The target is a FAS1-like dehydratase domain-containing protein from Acidimicrobiia.

Target sequence: MGNAEAPVELGAVRDRWVGVEFDWASFDMRVEDMVAWAKACGEQDPRFTDPDHTDFQAHPGFTTHCMSGRVLPDDFPQIGGGFGIDGGKNVQVHAPIRAGDTLHATTTIADVFDKTGRSGTMIFIVQRMEFRNDEGELVSTVDWKMIKKA

Starting minibinder sequence: VIRYLVLELIVPPEDAGKTVVDDIKDEGVRESIYALLEMVKEGGAKNPKWVFVKDKDGDLVLRITVKVDN

Co-folded model of the target and the binder:
């Protein structure tokens, strides 16, 4: 049984902030950026590395390069202590991203929660970016997990 | 739905090029990599790809990507 009690304010933070949209940005899908990102990951599939391929598209992870202007809302409270730990980004690809697309991203707080393990209690703040093309189609979701020690 | 895990970390010079996580001196970098590896275990077996890149500000960035099987 590893659940240490989260700080009492964590529930209030969740109630106040989960679902709050706090940033909006647009990103142009440029061929040179798309290819460079894929090659830097060691990707060899020509769909992601060869602009002349008939199904050329962004590597699924490319939208992790498309960062929000704000990581958290300006008045988001300090929760937890010490250095933050980057828990990485979970990317869901819903449709291909093509060269020349403009993606419109909205950024929200998707979740705030804690987990307790052998190393103690960790607090997780999940930022979600949802990317839509000019037709309004959701093409990518990026969840960024930020971790702080309680 | 295709899922990827991506971690990008600015790496201090003393940890440049290290390929063994326990050898990494920066605690934040080391703990971030362990957190990713835990998610890899939860999401299924894949070969993580590790690359070092310079960003436009000149910082050394470790990028780790993993495709997750559903």
């Amino acid at each position: 049984m590893g659940n240490a009690e989260a700080p009492v304010e964590l529930g209030a933070v969740r109630d106040r902030w989960v679902g709050v949209e706090f940033d909006w940005a647009s990103f142009d899908m440029r061929v040179e950026d798309m290819v460079a990102w894929a090659k830097a990951c060691g990707e060899q599939d020509p769909r992601f590395t060869d602009p002349d391929h008939t199904d050329f598209q962004a590597h699924p992870g490319f939208t992790t390069h498309c960062m929000s202007g704000r990581v958290l809302p300006d008045d988001f409270p300090q929760i937890g202590g010490g250095f933050g730990i980057d828990g990485g980004k979970n990317v869901q690809v819903h449709a291909p991203i093509r060269a020349g697309d403009t993606l419109h991203a909205t950024t929200t707080i998707a979740d705030v929660f804690d987990k307790t393990g052998r190393s103690g209690t960790m607090i997780f703040i999940v930022q979600r970016m949802e990317f839509r093309n000019d037709e309004g189609e959701l093409v990518s979701t990026v969840d960024w997990k930020m971790i702080k020690k309680a | 739905v295709i899922r990827y895990l991506v971690l990008e970390l600015i790496v201090p010079p003393e940890d440049a090029g290290k390929t063994v996580v326990d050898d990494i001196k920066d605690e934040g970098v080391r703990e971030s990599i362990y957190a990713l590896l835990e998610m890899v275990k939860e999401g299924g077996a894949k070969n993580p790809k590790w690359v070092f890149v310079k960003d436009k500000d000149g910082d050394l960035v470790l990028r780790i990507t993993v495709k997750v099987d559903n």

All structures and binding outcomes here are computational predictions, and none was measured in an experiment.

The first variant, E8P, replaced a glutamate in the binder's first strand that only grazed target W37 and D86. Predicted affinity decreased, so the starting design remained the incumbent, the best design so far. The variant could not be placed confidently on the target. Proline lacks a backbone amide hydrogen and may have distorted the strand.

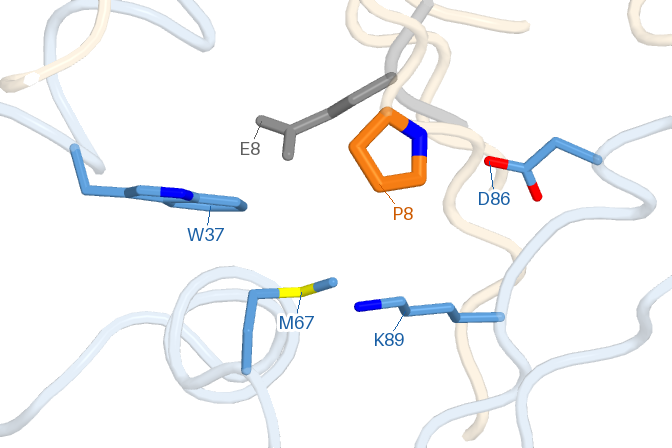
Binder edit E8P beside target W37, M67, D86 and K89, with the old side chain in gray, the new one in orange and target residues in blue. Dashes in these pictures mark polar contacts in a single prediction; the description keeps to bonds found in a majority of the models.

A35R+K49E changed a helix alanine that brushed target I147 and a second-strand lysine in light contact with target C41, G42 and E43. The pair ranked lower. No reliable binding geometry emerged, and either the bulky arginine near a nonpolar surface or the charge reversal could have been responsible.

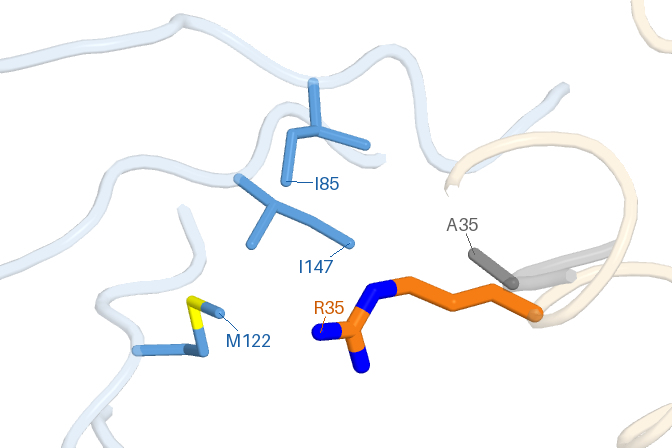
Binder edit A35R with target I85, M122 and I147.

In V1F+T65K, the original loop valine rested against target Q92, while the third-strand threonine just reached target W37 and C41. The predicted effect was negative. The bound arrangement was uncertain. A charged lysine may suit those nonpolar neighbors poorly, but its effect could not be separated from the phenylalanine's.

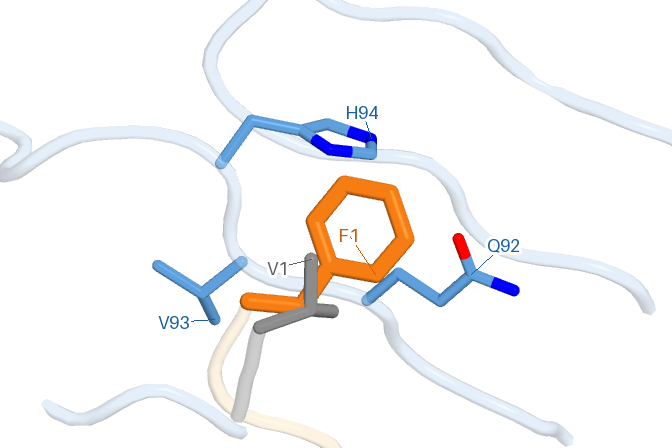
Binder edit V1F with target Q92, V93 and H94.

I2E altered a first-strand residue whose backbone hydrogen-bonded to that of target V93. Predicted affinity was essentially unchanged, and the incumbent stayed. Binder Y4 lost contact with target H59, but the glutamate kept the bond to V93, probably because main-chain pairing depends little on this side chain.

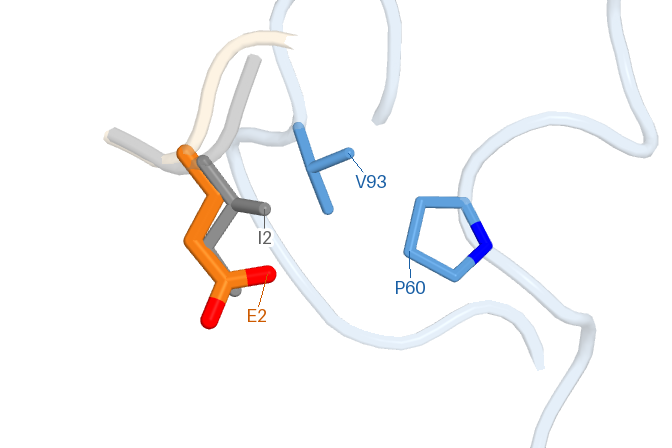
Binder edit I2E with target P60 and V93.

T65I changed only the threonine at the fringe of target W37 and C41. It was predicted to be advantageous and became the incumbent. The isoleucine settled against C41, suggesting that this patch prefers a hydrocarbon surface to threonine's hydroxyl.

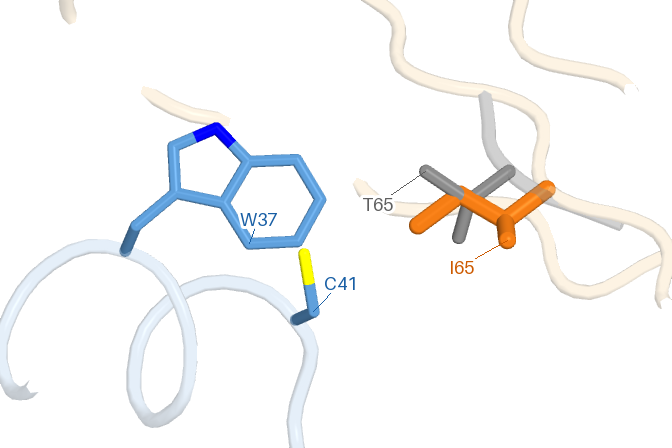
Binder edit T65I with target W37 and C41.

L36F replaced a helix leucine that had no consistent contact with the target. Predicted affinity increased sharply, and the edit was carried forward. The phenylalanine lay against target G88. Binder S32 and M39 gained packing against target D86 and G88, respectively, while binder I65 shifted from target C41 to W37. Glycine leaves the backbone accessible, so a flat aromatic ring may have covered that surface and seated the helix more closely.

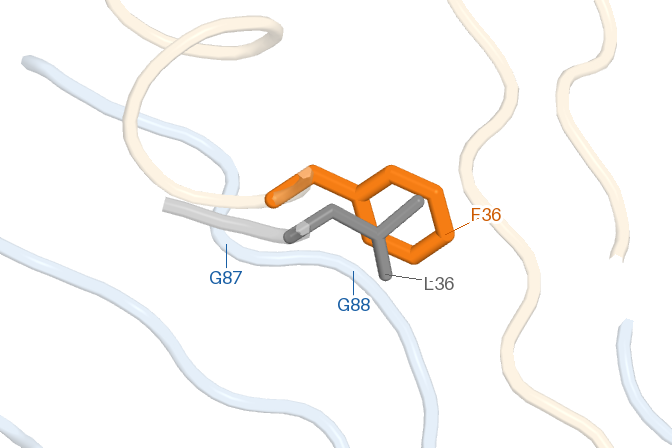
Binder edit L36F with target G87 and G88.

Farther along the helix, G43N changed a glycine that also lacked a lasting target contact. This variant ranked higher and took over as the incumbent. The asparagine only skimmed target N90, while binder R63 gained a hydrogen bond to the backbone of target W37. With so little direct contact, the benefit may have come from replacing a flexible glycine.

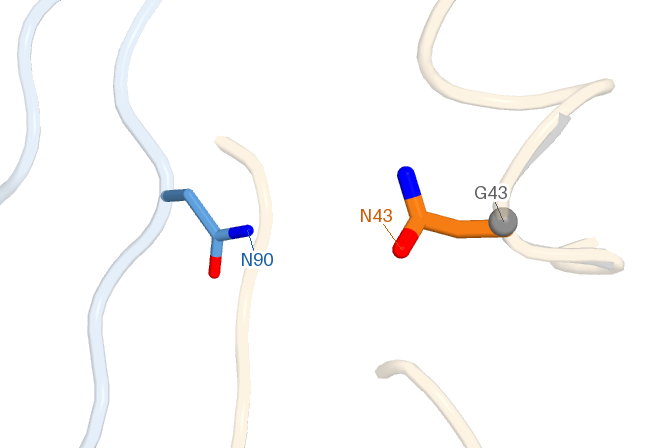
Binder edit G43N with target N90.

Y4R+A35I combined strand and helix edits. The tyrosine sat against target H59 and P60 and paired with the backbone of target V91, while the alanine lightly touched target I85, G87 and I147. The combination was expected to reduce affinity and was not kept. The arginine retained P60 and V91 but lost H59. The isoleucine packed against target I85, M122 and I147, although binder R3, S32 and F36 each lost a contact. Losing the ring or crowding the helix could explain the decline.

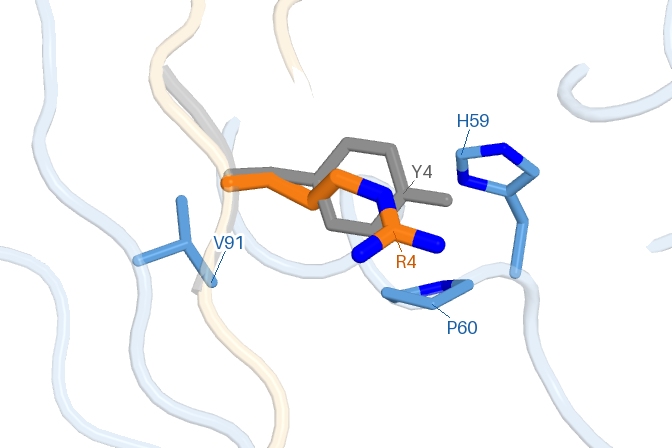
Binder edit Y4R with target H59, P60 and V91.

V51H replaced a second-strand valine that leaned on target C41. It was predicted to be tolerated, without displacing the incumbent. The histidine kept that packing and hydrogen-bonded to the C41 backbone, but binder K49 lost its own bond there. The exchange plausibly left no net gain.

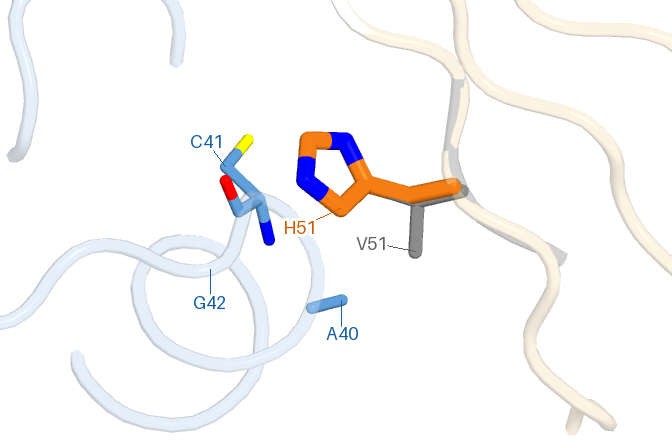
Binder edit V51H with target A40, C41 and G42.

E31L changed a helix glutamate lying against target F83 and I85. The predicted effect was neutral, and the glutamate stayed. Leucine kept only I85, while binder I2 and F36 lost contact with target P60 and G87, respectively. A nonpolar side chain apparently offered no advantage without a closer fit.

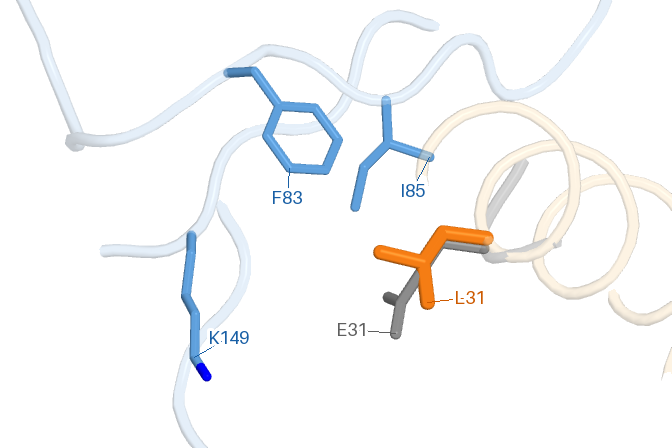
Binder edit E31L with target F83, I85 and K149.

Y4G+K49H replaced the tyrosine over target H59 and P60, along with the lysine bonded to the backbone of target C41. The pair was predicted to be severely damaging. The backbone hydrogen bonds at both positions survived, but glycine offered no packing against H59 or P60, and binder R63 and I65 lost interactions with target W37. The missing ring and a more flexible strand are likely causes, though neither edit was tested alone.

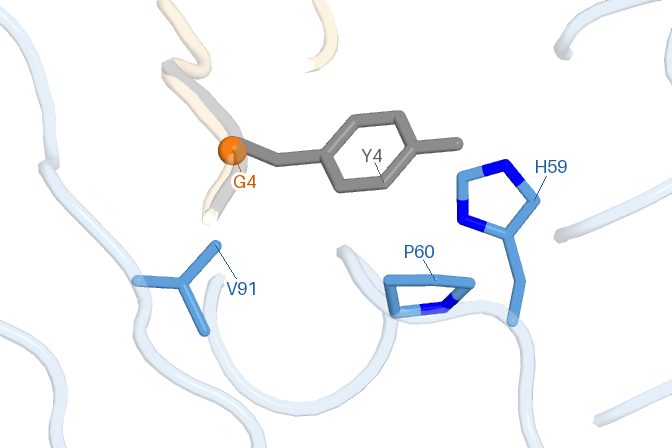
Binder edit Y4G with target H59, P60 and V91.

I2V shortened the isoleucine that, in the incumbent, touched target P60 and paired with target V93. The variant ranked about level and was not adopted. Valine preserved both interactions, suggesting that the extra carbon mattered little, though binder R63 lost its hydrogen bond to target W37.

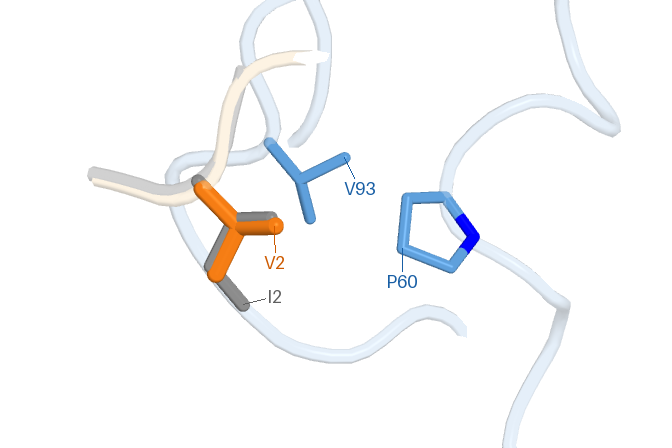
Binder edit I2V with target P60 and V93.

L5E replaced a first-strand leucine resting on target N90. Predicted affinity decreased steeply. The glutamate kept that packing and even added a hydrogen bond to N90 and a salt bridge to target K145. Meanwhile, the helix contacts rearranged, with binder E31, F36 and M39 losing target I85, G87 and G88, respectively. The cost of stripping water from a charge and disturbing the helix may have outweighed the new polar bonds.

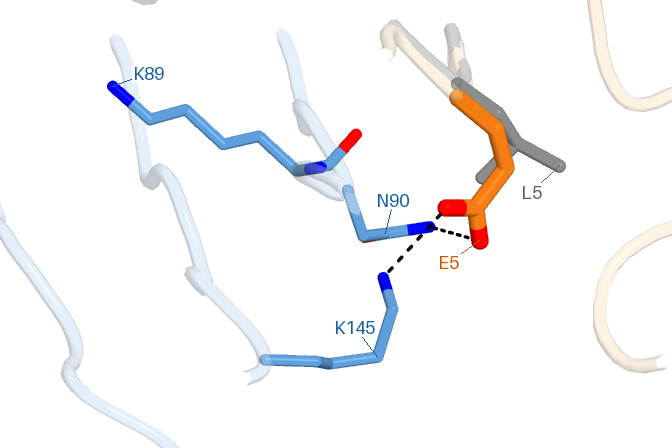
Binder edit L5E with target K89, N90 and K145.

L7S changed another first-strand leucine, this one against target D86 and G88. Predicted affinity held roughly steady, leaving the incumbent in place. Serine made no persistent target contact, and binder F36 lost its packing against target G87 and G88. The contacts do not explain this tolerance, and they caution against crediting the earlier L36F gain solely to the ring touching those glycines.

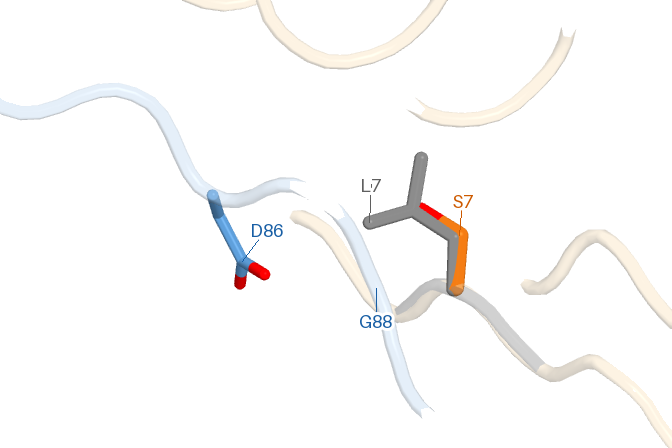
Binder edit L7S with target D86 and G88.

R3S+L7R altered the same leucine together with a first-strand arginine that hydrogen-bonded to target N90 and lay along target Q92. The variant ranked far lower. The serine kept only glancing contacts. The new arginine formed a salt bridge with target D86 and a hydrogen bond to its backbone, but binder L9 and S32 lost their packing there. Removing binder R3, crowding target D86, or both may have done the damage.

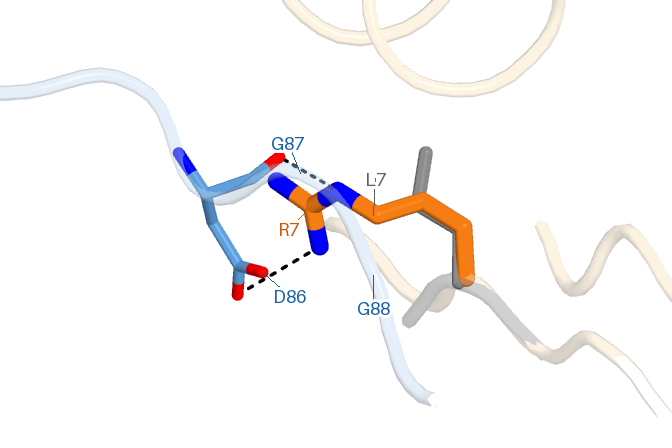
Binder edit L7R with target D86, G87 and G88.

V6I+V53Y changed two valines. Binder V6, in the first strand, touched target T64 and paired with the backbone of target K89, while binder V53, in the second, met target A40. The predicted effect was positive, and both edits were kept. The isoleucine retained the old contacts and also reached target W37 and G61. The tyrosine stayed on A40, and binder R63 lost contact with target C41. Better filling of the space around position 6 is a plausible reason, but neither edit was isolated.

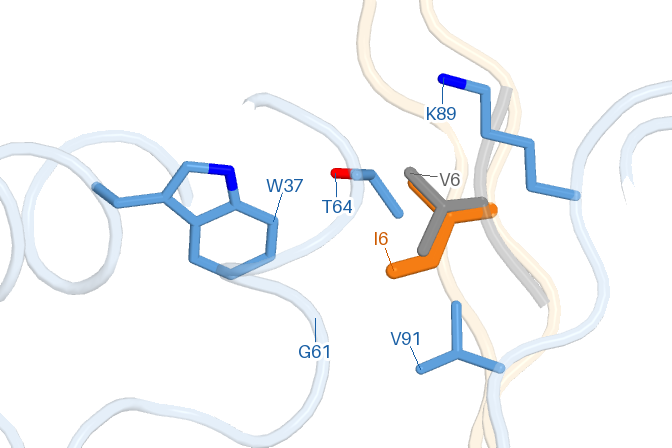
Binder edit V6I with target W37, G61, T64, K89 and V91.

The best design overall carried V6I+L36F+G43N+V53Y+T65I. It ranked far higher than the start and had a confidently predicted interface.

Final minibinder sequence: VIRYLILELIVPPEDAGKTVVDDIKDEGVRESIYAFLEMVKENGAKNPKWVFYKDKDGDLVLRIIVKVDN

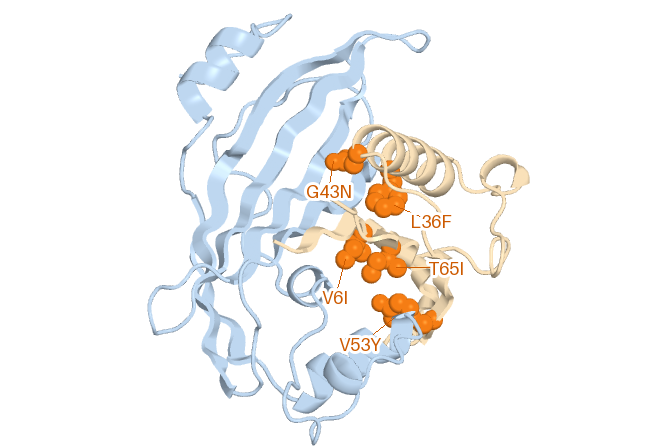
The final complex, with the target in pale blue, the binder in pale orange and side chains that differ from the start as orange spheres.

Against this target, the predictions favor a binder strand whose positions 2, 4 and 6 pair with the backbone of target V93, V91 and K89. Position 2 accepted varied side chains. The best design had an aromatic residue at 4 over target H59 and P60, a nonpolar leucine at 5, and an isoleucine at 6 reaching target W37, G61 and T64. It also kept arginine at 3, although the evidence for positions 3, 4 and 6 came only from paired edits.

Around that strand, the predictions most strongly favor phenylalanine at binder position 36, near target G87 and G88. They also favor asparagine over glycine at 43 and a branched nonpolar residue at 65, beside target W37 and C41. The single edits at binder positions 7, 31 and 51 made little difference.

The predictions argue against proline at binder position 8, a negative charge at 5 and, less certainly, removal of the ring at 4. They also give no reason to pursue salt bridges at the expense of existing packing, since variants that made that trade ranked far lower.